Mutating a minibinder against a bacterial globin

Target, a bacterial globin: MNKQFYVPPEGPPSIKPSQEIYSLMGEENIFKMLEDFYLELEKSPIRKMFPEDMREASKKSGAFFVFLCGGPPLYQERIGPPMMRKRHMAFQIDEEARQIWLNCFKEILLDAGRKYQFPMQHMPGFLNFLDKFSAWMVNCK

Starting binder, 92 residues: SFNNEMEKLSLEEIKKMNIDEIKEALIKFSDKEFDTLLQMWYFEGQIEELKKSGGDKELLRKHQRILKELIRIKNSYTRIVKDLKEELEKKQ

Predicted complex (target, then binder):
Amino acid sequence: MNKQFYVPPEGPPSIKPSQEIYSLMGEENIFKMLEDFYLELEKSPIRKMFPEDMREASKKSGAFFVFLCGGPPLYQERIGPPMMRKRHMAFQIDEEARQIWLNCFKEILLDAGRKYQFPMQHMPGFLNFLDKFSAWMVNCK
Amino acid sequence: SFNNEMEKLSLEEIKKMNIDEIKEALIKFSDKEFDTLLQMWYFEGQIEELKKSGGDKELLRKHQRILKELIRIKNSYTRIVKDLKEELEKKQ
């Protein structure tokens, strides 16, 4: 497998999710949302890009999203700096993988207001963040 | 506590790097840029909360000084990443 090394032309996303999401959703619902997202990833074609213990991976991702959405820096406190580019260099993340990842998230977000108390007025900004963040994570063509 | 020591890398040093060194540096400095941005977001939030509550004014000033320094550090990493990308394009 010899895909070309790629660095996106933009830097990390300059936008963030609404900082009200944490206070409106609550920490527990953010973790539940990410748990469901990782269950979708487990069924997807990109499963092998993720650790063997998907439940533990979902907890780390949930801690990260708690911070992104206006909560305390749980990921940084528990794990440290989120070295996203370094941690993902073991995997060839191309545009197809990014789209699968986005679609998995979008699937669990269809009913997020009911399932997680997600503040739906903030959904467009959240989806825009996911788009920009995942674009930054692409590392090959 | 969010402390961030700035790592420097000059354009002169970058031009002397081979392709593998540039790729390794791009990974490292892209992560430093993102981590610094997240620290900026944290302090922006803390400053906003202190202003709304009319809280500890000395803590507010301290956080504002930290945010100013983080902005400088983030801009430095943004430039380093840009210079690394440009040099990689020249060498590939």

The site on the target combines N-terminal loop residues from Gln4 to Lys16, helical residues such as Phe64, Phe67, Leu68, Phe133 and Trp136, and the stretch from Pro81 to Met89. The binder meets it mainly with helix 2. All structures here are modeled, and all effects on binding are computed estimates that no experiment has tested. Each round is compared with the working design, the best one so far.

In round 1, I27V produces no net change in predicted binding. Ile27, in binder helix 2, lies against the target's Phe5, Arg85, Lys86 and Met89. The shorter valine loses only Phe5, a contact it can apparently spare. The working design keeps isoleucine.

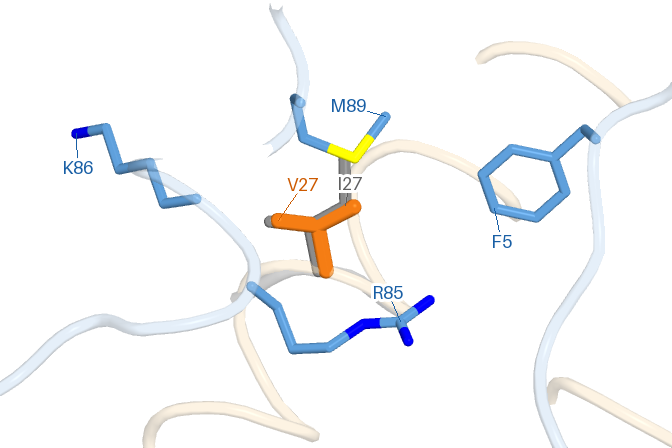
I27V by target Phe5, Arg85, Lys86 and Met89, with the old side chain gray, the new one orange and target residues blue. Here and below, any dashes link polar atoms that lie close in one sampled model; the description keeps to bonds found in a majority of the models.

Given F34A in round 2, the binder is predicted to bind worse. Its Phe34 sits among the target's Pro12, Phe64, Pro82, Met84, Phe133 and Trp136. Alanine reaches only Pro12 and Trp136, probably leaving a hydrophobic pocket underfilled.

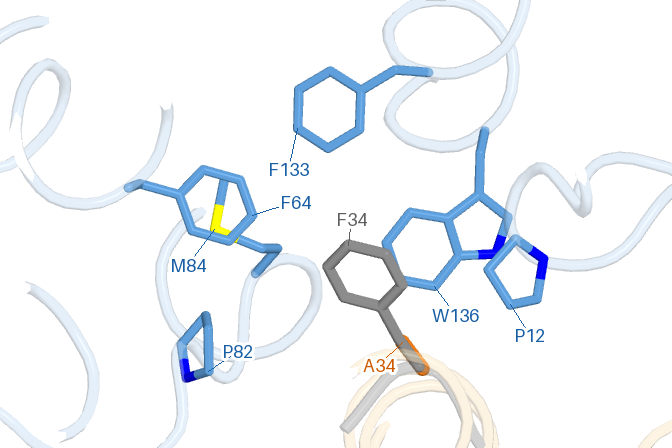
F34A with target Pro12, Phe64, Pro82, Met84, Phe133 and Trp136.

E33Q, in round 3, may weaken binding, the model suggests. Glutamine rests on the target's Pro12 just as glutamate does, though the binder's Leu37 slips off that proline. The mutation preserves size and removes a negative charge, but Glu33 has no salt bridge that would explain the loss.

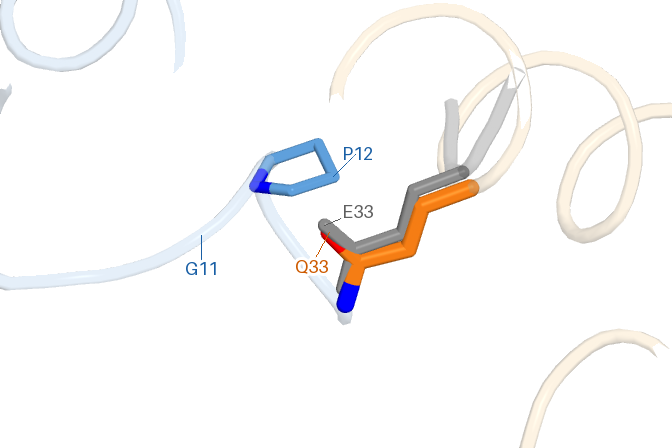
E33Q beside target Gly11 and Pro12.

With L37R in place in round 4, the binder is expected to bind less well. Leucine covers the target's Pro12, whereas arginine lies against Ser14. The binder's Phe34 gains target Pro13, but its Trp41 loses target Leu68. A long, charged side chain seems a poor substitute for leucine on a nonpolar proline ring.

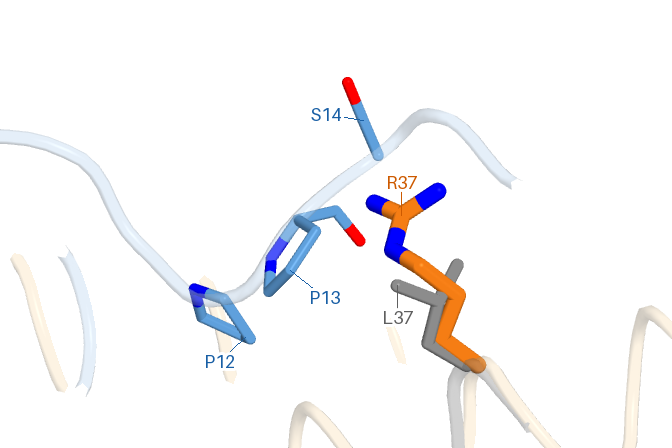
L37R near target Pro12, Pro13 and Ser14.

Introduced in round 5, E33R produces a large loss in predicted binding. The complex cannot be placed reliably, so there are no new contacts to read. Reversing the charge beside the target's Pro12 costs more than neutralizing it, which suggests that the acid matters here.

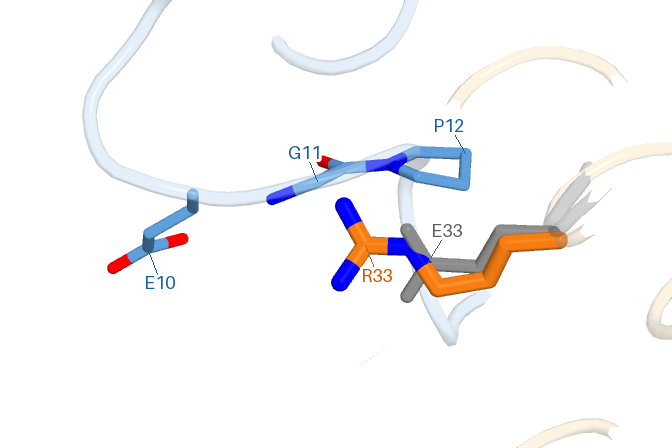
E33R with target Glu10, Gly11 and Pro12.

If the binder is given D31S in round 6, it is predicted to bind far worse. Asp31, in helix 2, touches the target's Met83 and Arg85 and hydrogen bonds to the backbone of Met84, Arg85 and Lys86. A carboxylate is well suited to a run of backbone NH groups, and serine's short hydroxyl probably cannot replace it. No dependable binding arrangement emerges.

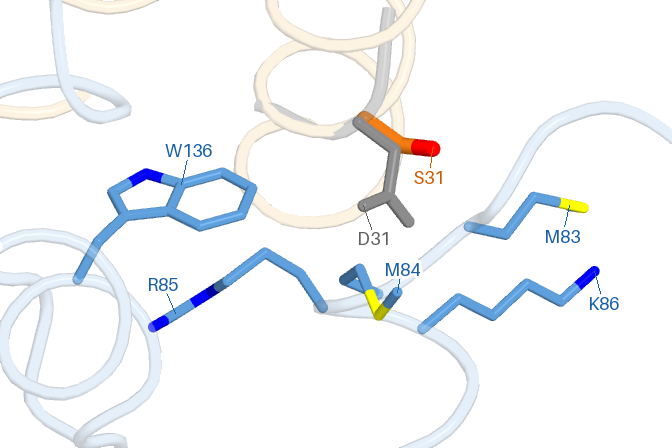
D31S laid onto the earlier design's pose, with target Met83 to Lys86 and Trp136.

Round 7's D35M may make the binder less potent, by the model's estimate. Its Asp35 only grazes the target's Pro81 and Pro82, while methionine settles against Pro81. The added packing does not explain the decline, and losing a polar, acidic group may outweigh it.

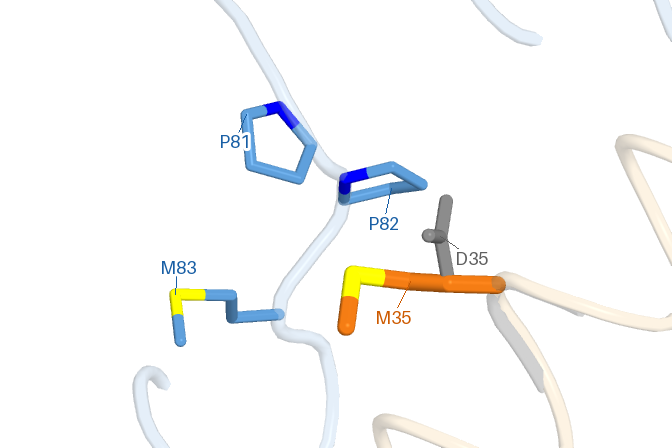
D35M beside target Pro81, Pro82 and Met83.

With D31N in round 8, predicted binding is far poorer, and again the model finds no convincing complex. Asparagine has nearly aspartate's shape, but is neutral and replaces an accepting oxygen with a donating NH2. Shape alone thus seems insufficient to hold the target backbone at Met84 to Lys86.

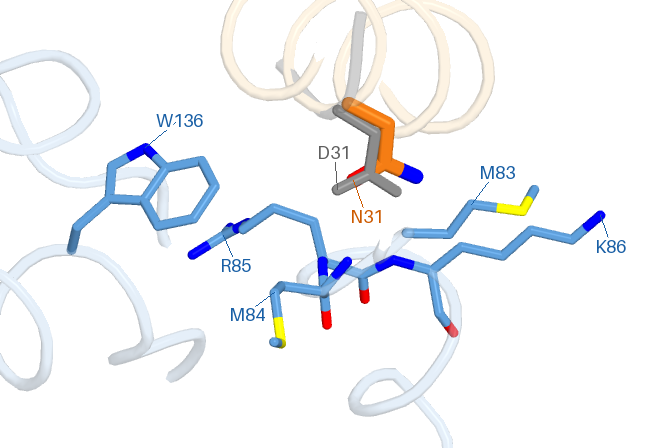
D31N laid onto the earlier design's pose, with target Met83 to Lys86 and Trp136.

In round 9, F2D leaves predicted binding about where it is. The position lies in the binder's N-terminal loop, where neither residue keeps contact with the target. Phe2 stays.

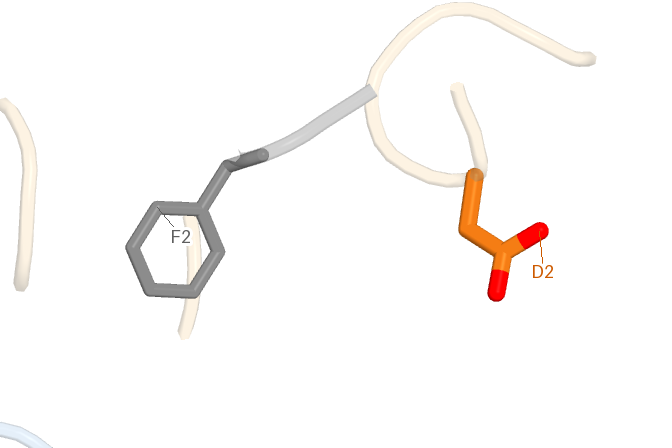
F2D, with the old binder laid onto the new pose and no target residue close enough to draw.

Given I27W in round 10, the binder is predicted to bind more weakly. Tryptophan retains the target's Phe5 and Arg85 and reaches Asn139, but gives up Lys86 and Met89. Since valine is tolerated, the spot appears to suit a compact aliphatic group better than a broad ring.

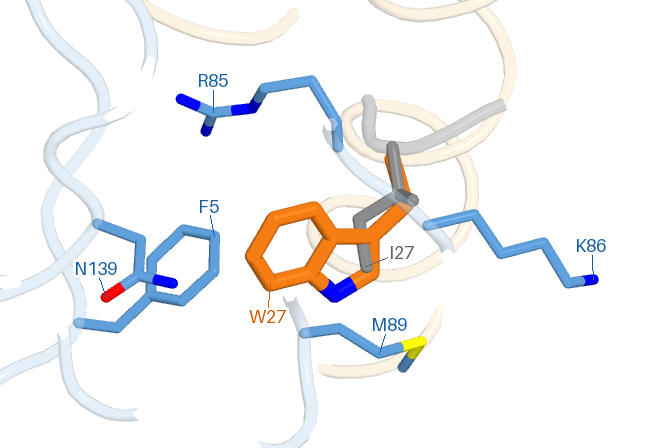
I27W among target Phe5, Arg85, Lys86, Met89 and Asn139.

Y42W, in round 11, leaves the binder about equally potent in the model. Either ring lies against the target's Phe67 and Pro73, so an aromatic face may be all this helix 2 position needs. Tyrosine is retained.

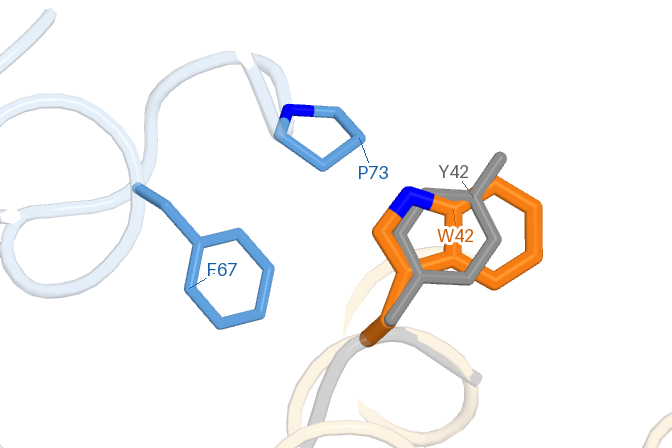
Y42W against target Phe67 and Pro73.

With S30E in round 12, the binder's predicted affinity falls. Its Ser30 only brushes the target's Arg85 and Trp136. Glutamate forms a salt bridge with Arg85, hydrogen bonds to Trp136 and packs against both Trp136 and Pro12, and binder Phe34 gains target Pro13. However, the binder's Leu37, Trp41 and Lys85 lose the target's Pro12, Leu68 and Val7, respectively. Accommodating the longer side chain may disturb more than its new bonds repay.

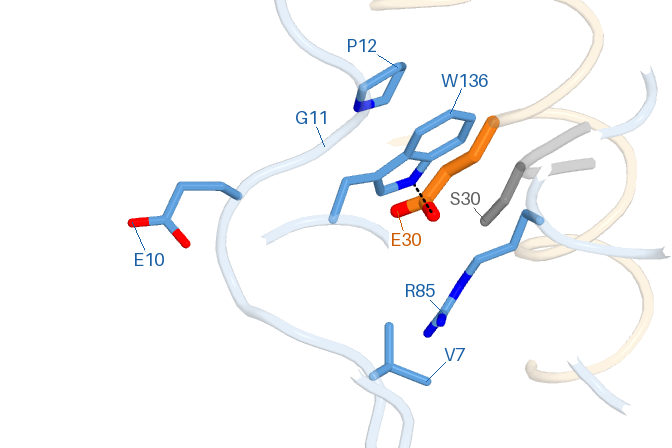
S30E with target Val7, Glu10, Gly11, Pro12, Arg85 and Trp136.

Introduced in round 13, Q39E produces a gain in predicted binding. Neither side chain at this helix 2 position steadily touches the target, so the effect is presumably indirect, through charge or a small shift in seating. The binder's Asp35 now hydrogen bonds to the backbone of target Met83, and its Phe34 picks up Pro13, while its Leu37 leaves Pro12. Q39E joins the working design.

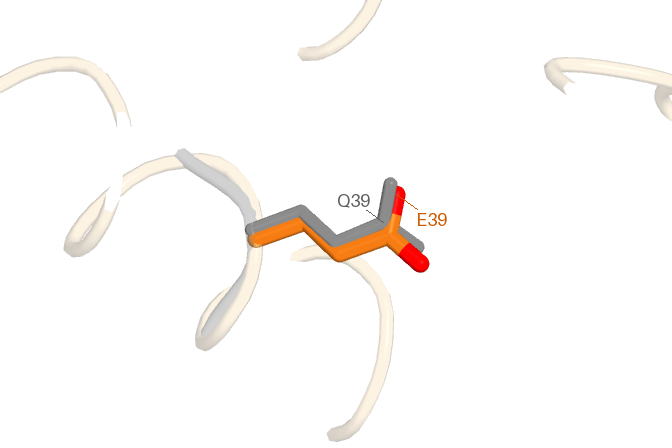
Q39E, with no target residue near enough to draw.

If given S76K in round 14, the binder is expected to bind no differently. Both serine and lysine at this helix 3 position lack a lasting target contact, and the mutation is not carried forward.

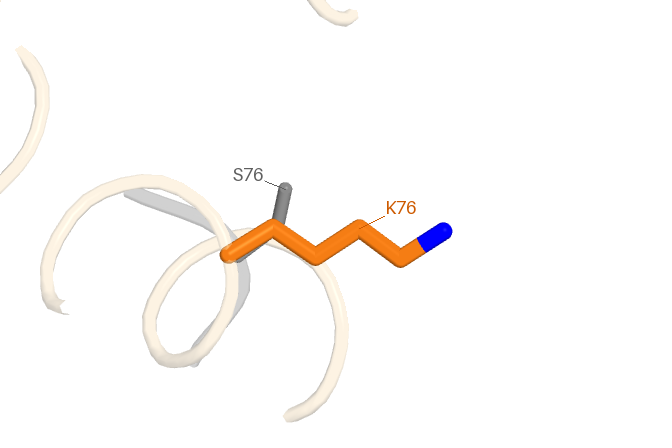
S76K, with no target residue within drawing range.

Round 15's D31Q may render the binder far less potent, according to the model. Glutamine touches the target's Met83 and Lys86 but makes none of aspartate's backbone hydrogen bonds. The binder's Ile27 also loses target Lys86, its Asp35 the bond to Met83, and its Leu88 the contact with Phe5. Losing the carboxylate seems to loosen the surrounding interface too.

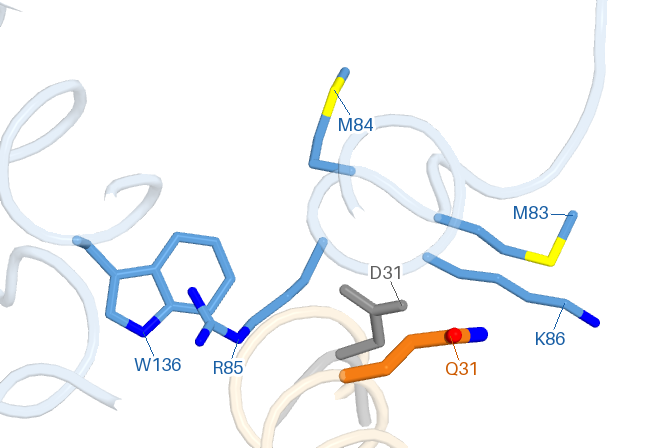
D31Q with target Met83 to Lys86 and Trp136.

With D31T in round 16, predicted binding is also much worse. Threonine contacts the target's Met83 and Lys86 and keeps the backbone bond to Lys86, but not those to Met84 and Arg85. Every neutral replacement tried fares badly, pointing to a need for aspartate's charge and hydrogen-bonding geometry.

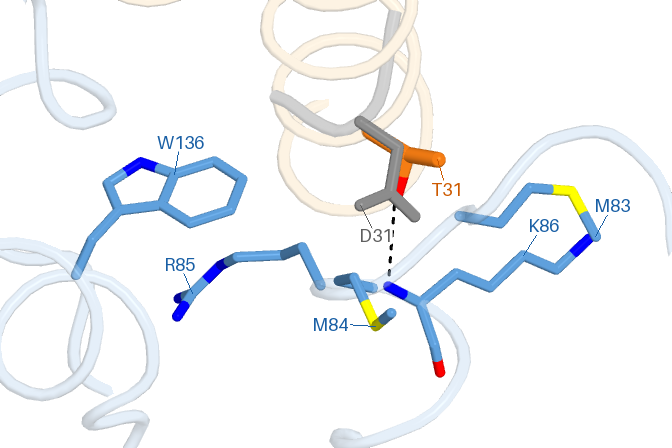
D31T with target Met83 to Lys86 and Trp136.

In round 17, K85L produces a gain in predicted binding. Lys85, in binder helix 3, lies on the target's Val7 and hydrogen bonds to the backbone of Pro8 and Pro9. Leucine trades these for packing on Pro9. The binder's Ser30 gains a hydrogen bond to target Arg85 and its Leu37 returns to Pro12, though its Leu26 loses Val7. A nonpolar group may suit this proline-rich loop better than a charge that is costly to bury. K85L joins Q39E in the working design.

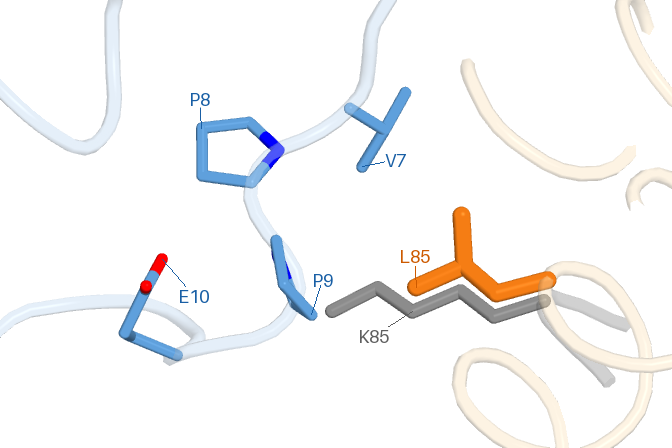
K85L beside target Val7, Pro8, Pro9 and Glu10.

Given Y42W on this updated design in round 18, the binder is predicted to bind much the same. Tryptophan again matches tyrosine on the target's Phe67 and Pro73, and a new contact between binder Asp35 and target Pro82 brings no evident benefit. Tyr42 stays.

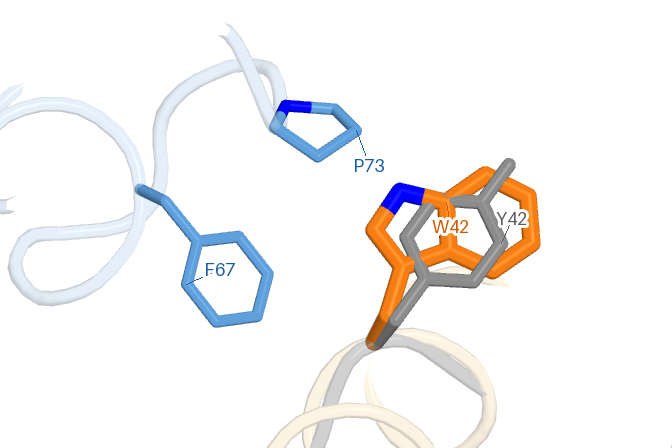
Y42W on the updated design, against target Phe67 and Pro73.

E33P, in round 19, may make the binder less potent, the model indicates. Proline scarcely reaches the target's Pro12. The binder's Leu37 loses Pro12 and its Ile27 loses Arg85 and Lys86, although its Leu26 regains Val7. Like the other replacements here, proline removes the acid, and it may also distort helix 2.

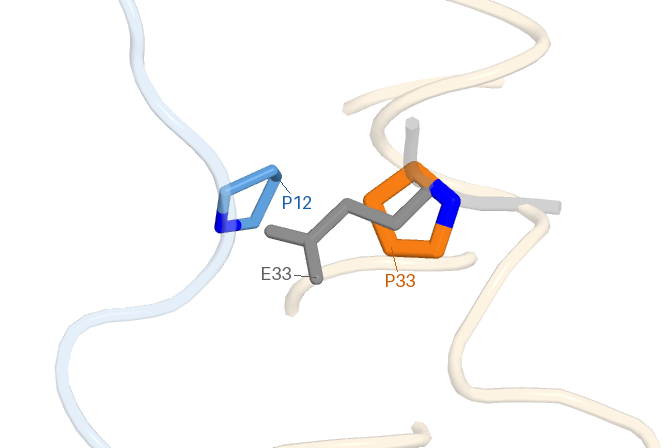
E33P next to target Pro12.

The best design overall carries Q39E+K85L and is predicted to bind far better than the start, with a confidently modeled interface.

Final sequence: SFNNEMEKLSLEEIKKMNIDEIKEALIKFSDKEFDTLLEMWYFEGQIEELKKSGGDKELLRKHQRILKELIRIKNSYTRIVKDLLEELEKKQ

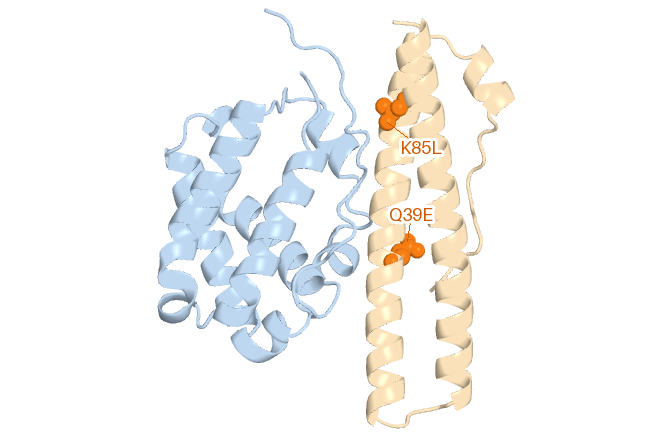
The final complex, with the target pale blue, the binder pale orange and the side chains that differ from the start as orange spheres.

The predictions favor a binder that anchors helix 2 with aspartate at 31, against the target backbone from Met84 to Lys86, and a large hydrophobic residue such as phenylalanine at 34, against target Phe64, Phe133 and Trp136. They also favor compact aliphatic residues at binder 27, on target Met89, and leucine at 37 and 85, on target Pro12 and Pro9. Tyrosine or tryptophan serves at 42, over target Phe67 and Pro73. Serine is preferred to glutamate at binder 30, while acids do best among the residues tried at 33, 35 and 39, for less certain reasons.

The binder's Leu38 and Trp41 cover more of the hydrophobic site, its Lys23, Leu26 and Leu88 surround target Phe5, and its Glu44 pairs with target Lys16, though none of these is tested by mutation. The models argue most strongly against replacing binder Asp31 or putting arginine at 33. They also disfavor shrinking 34, a bulky ring at 27, arginine at 37, proline at 33, and new contacts that come at the expense of neighboring packing.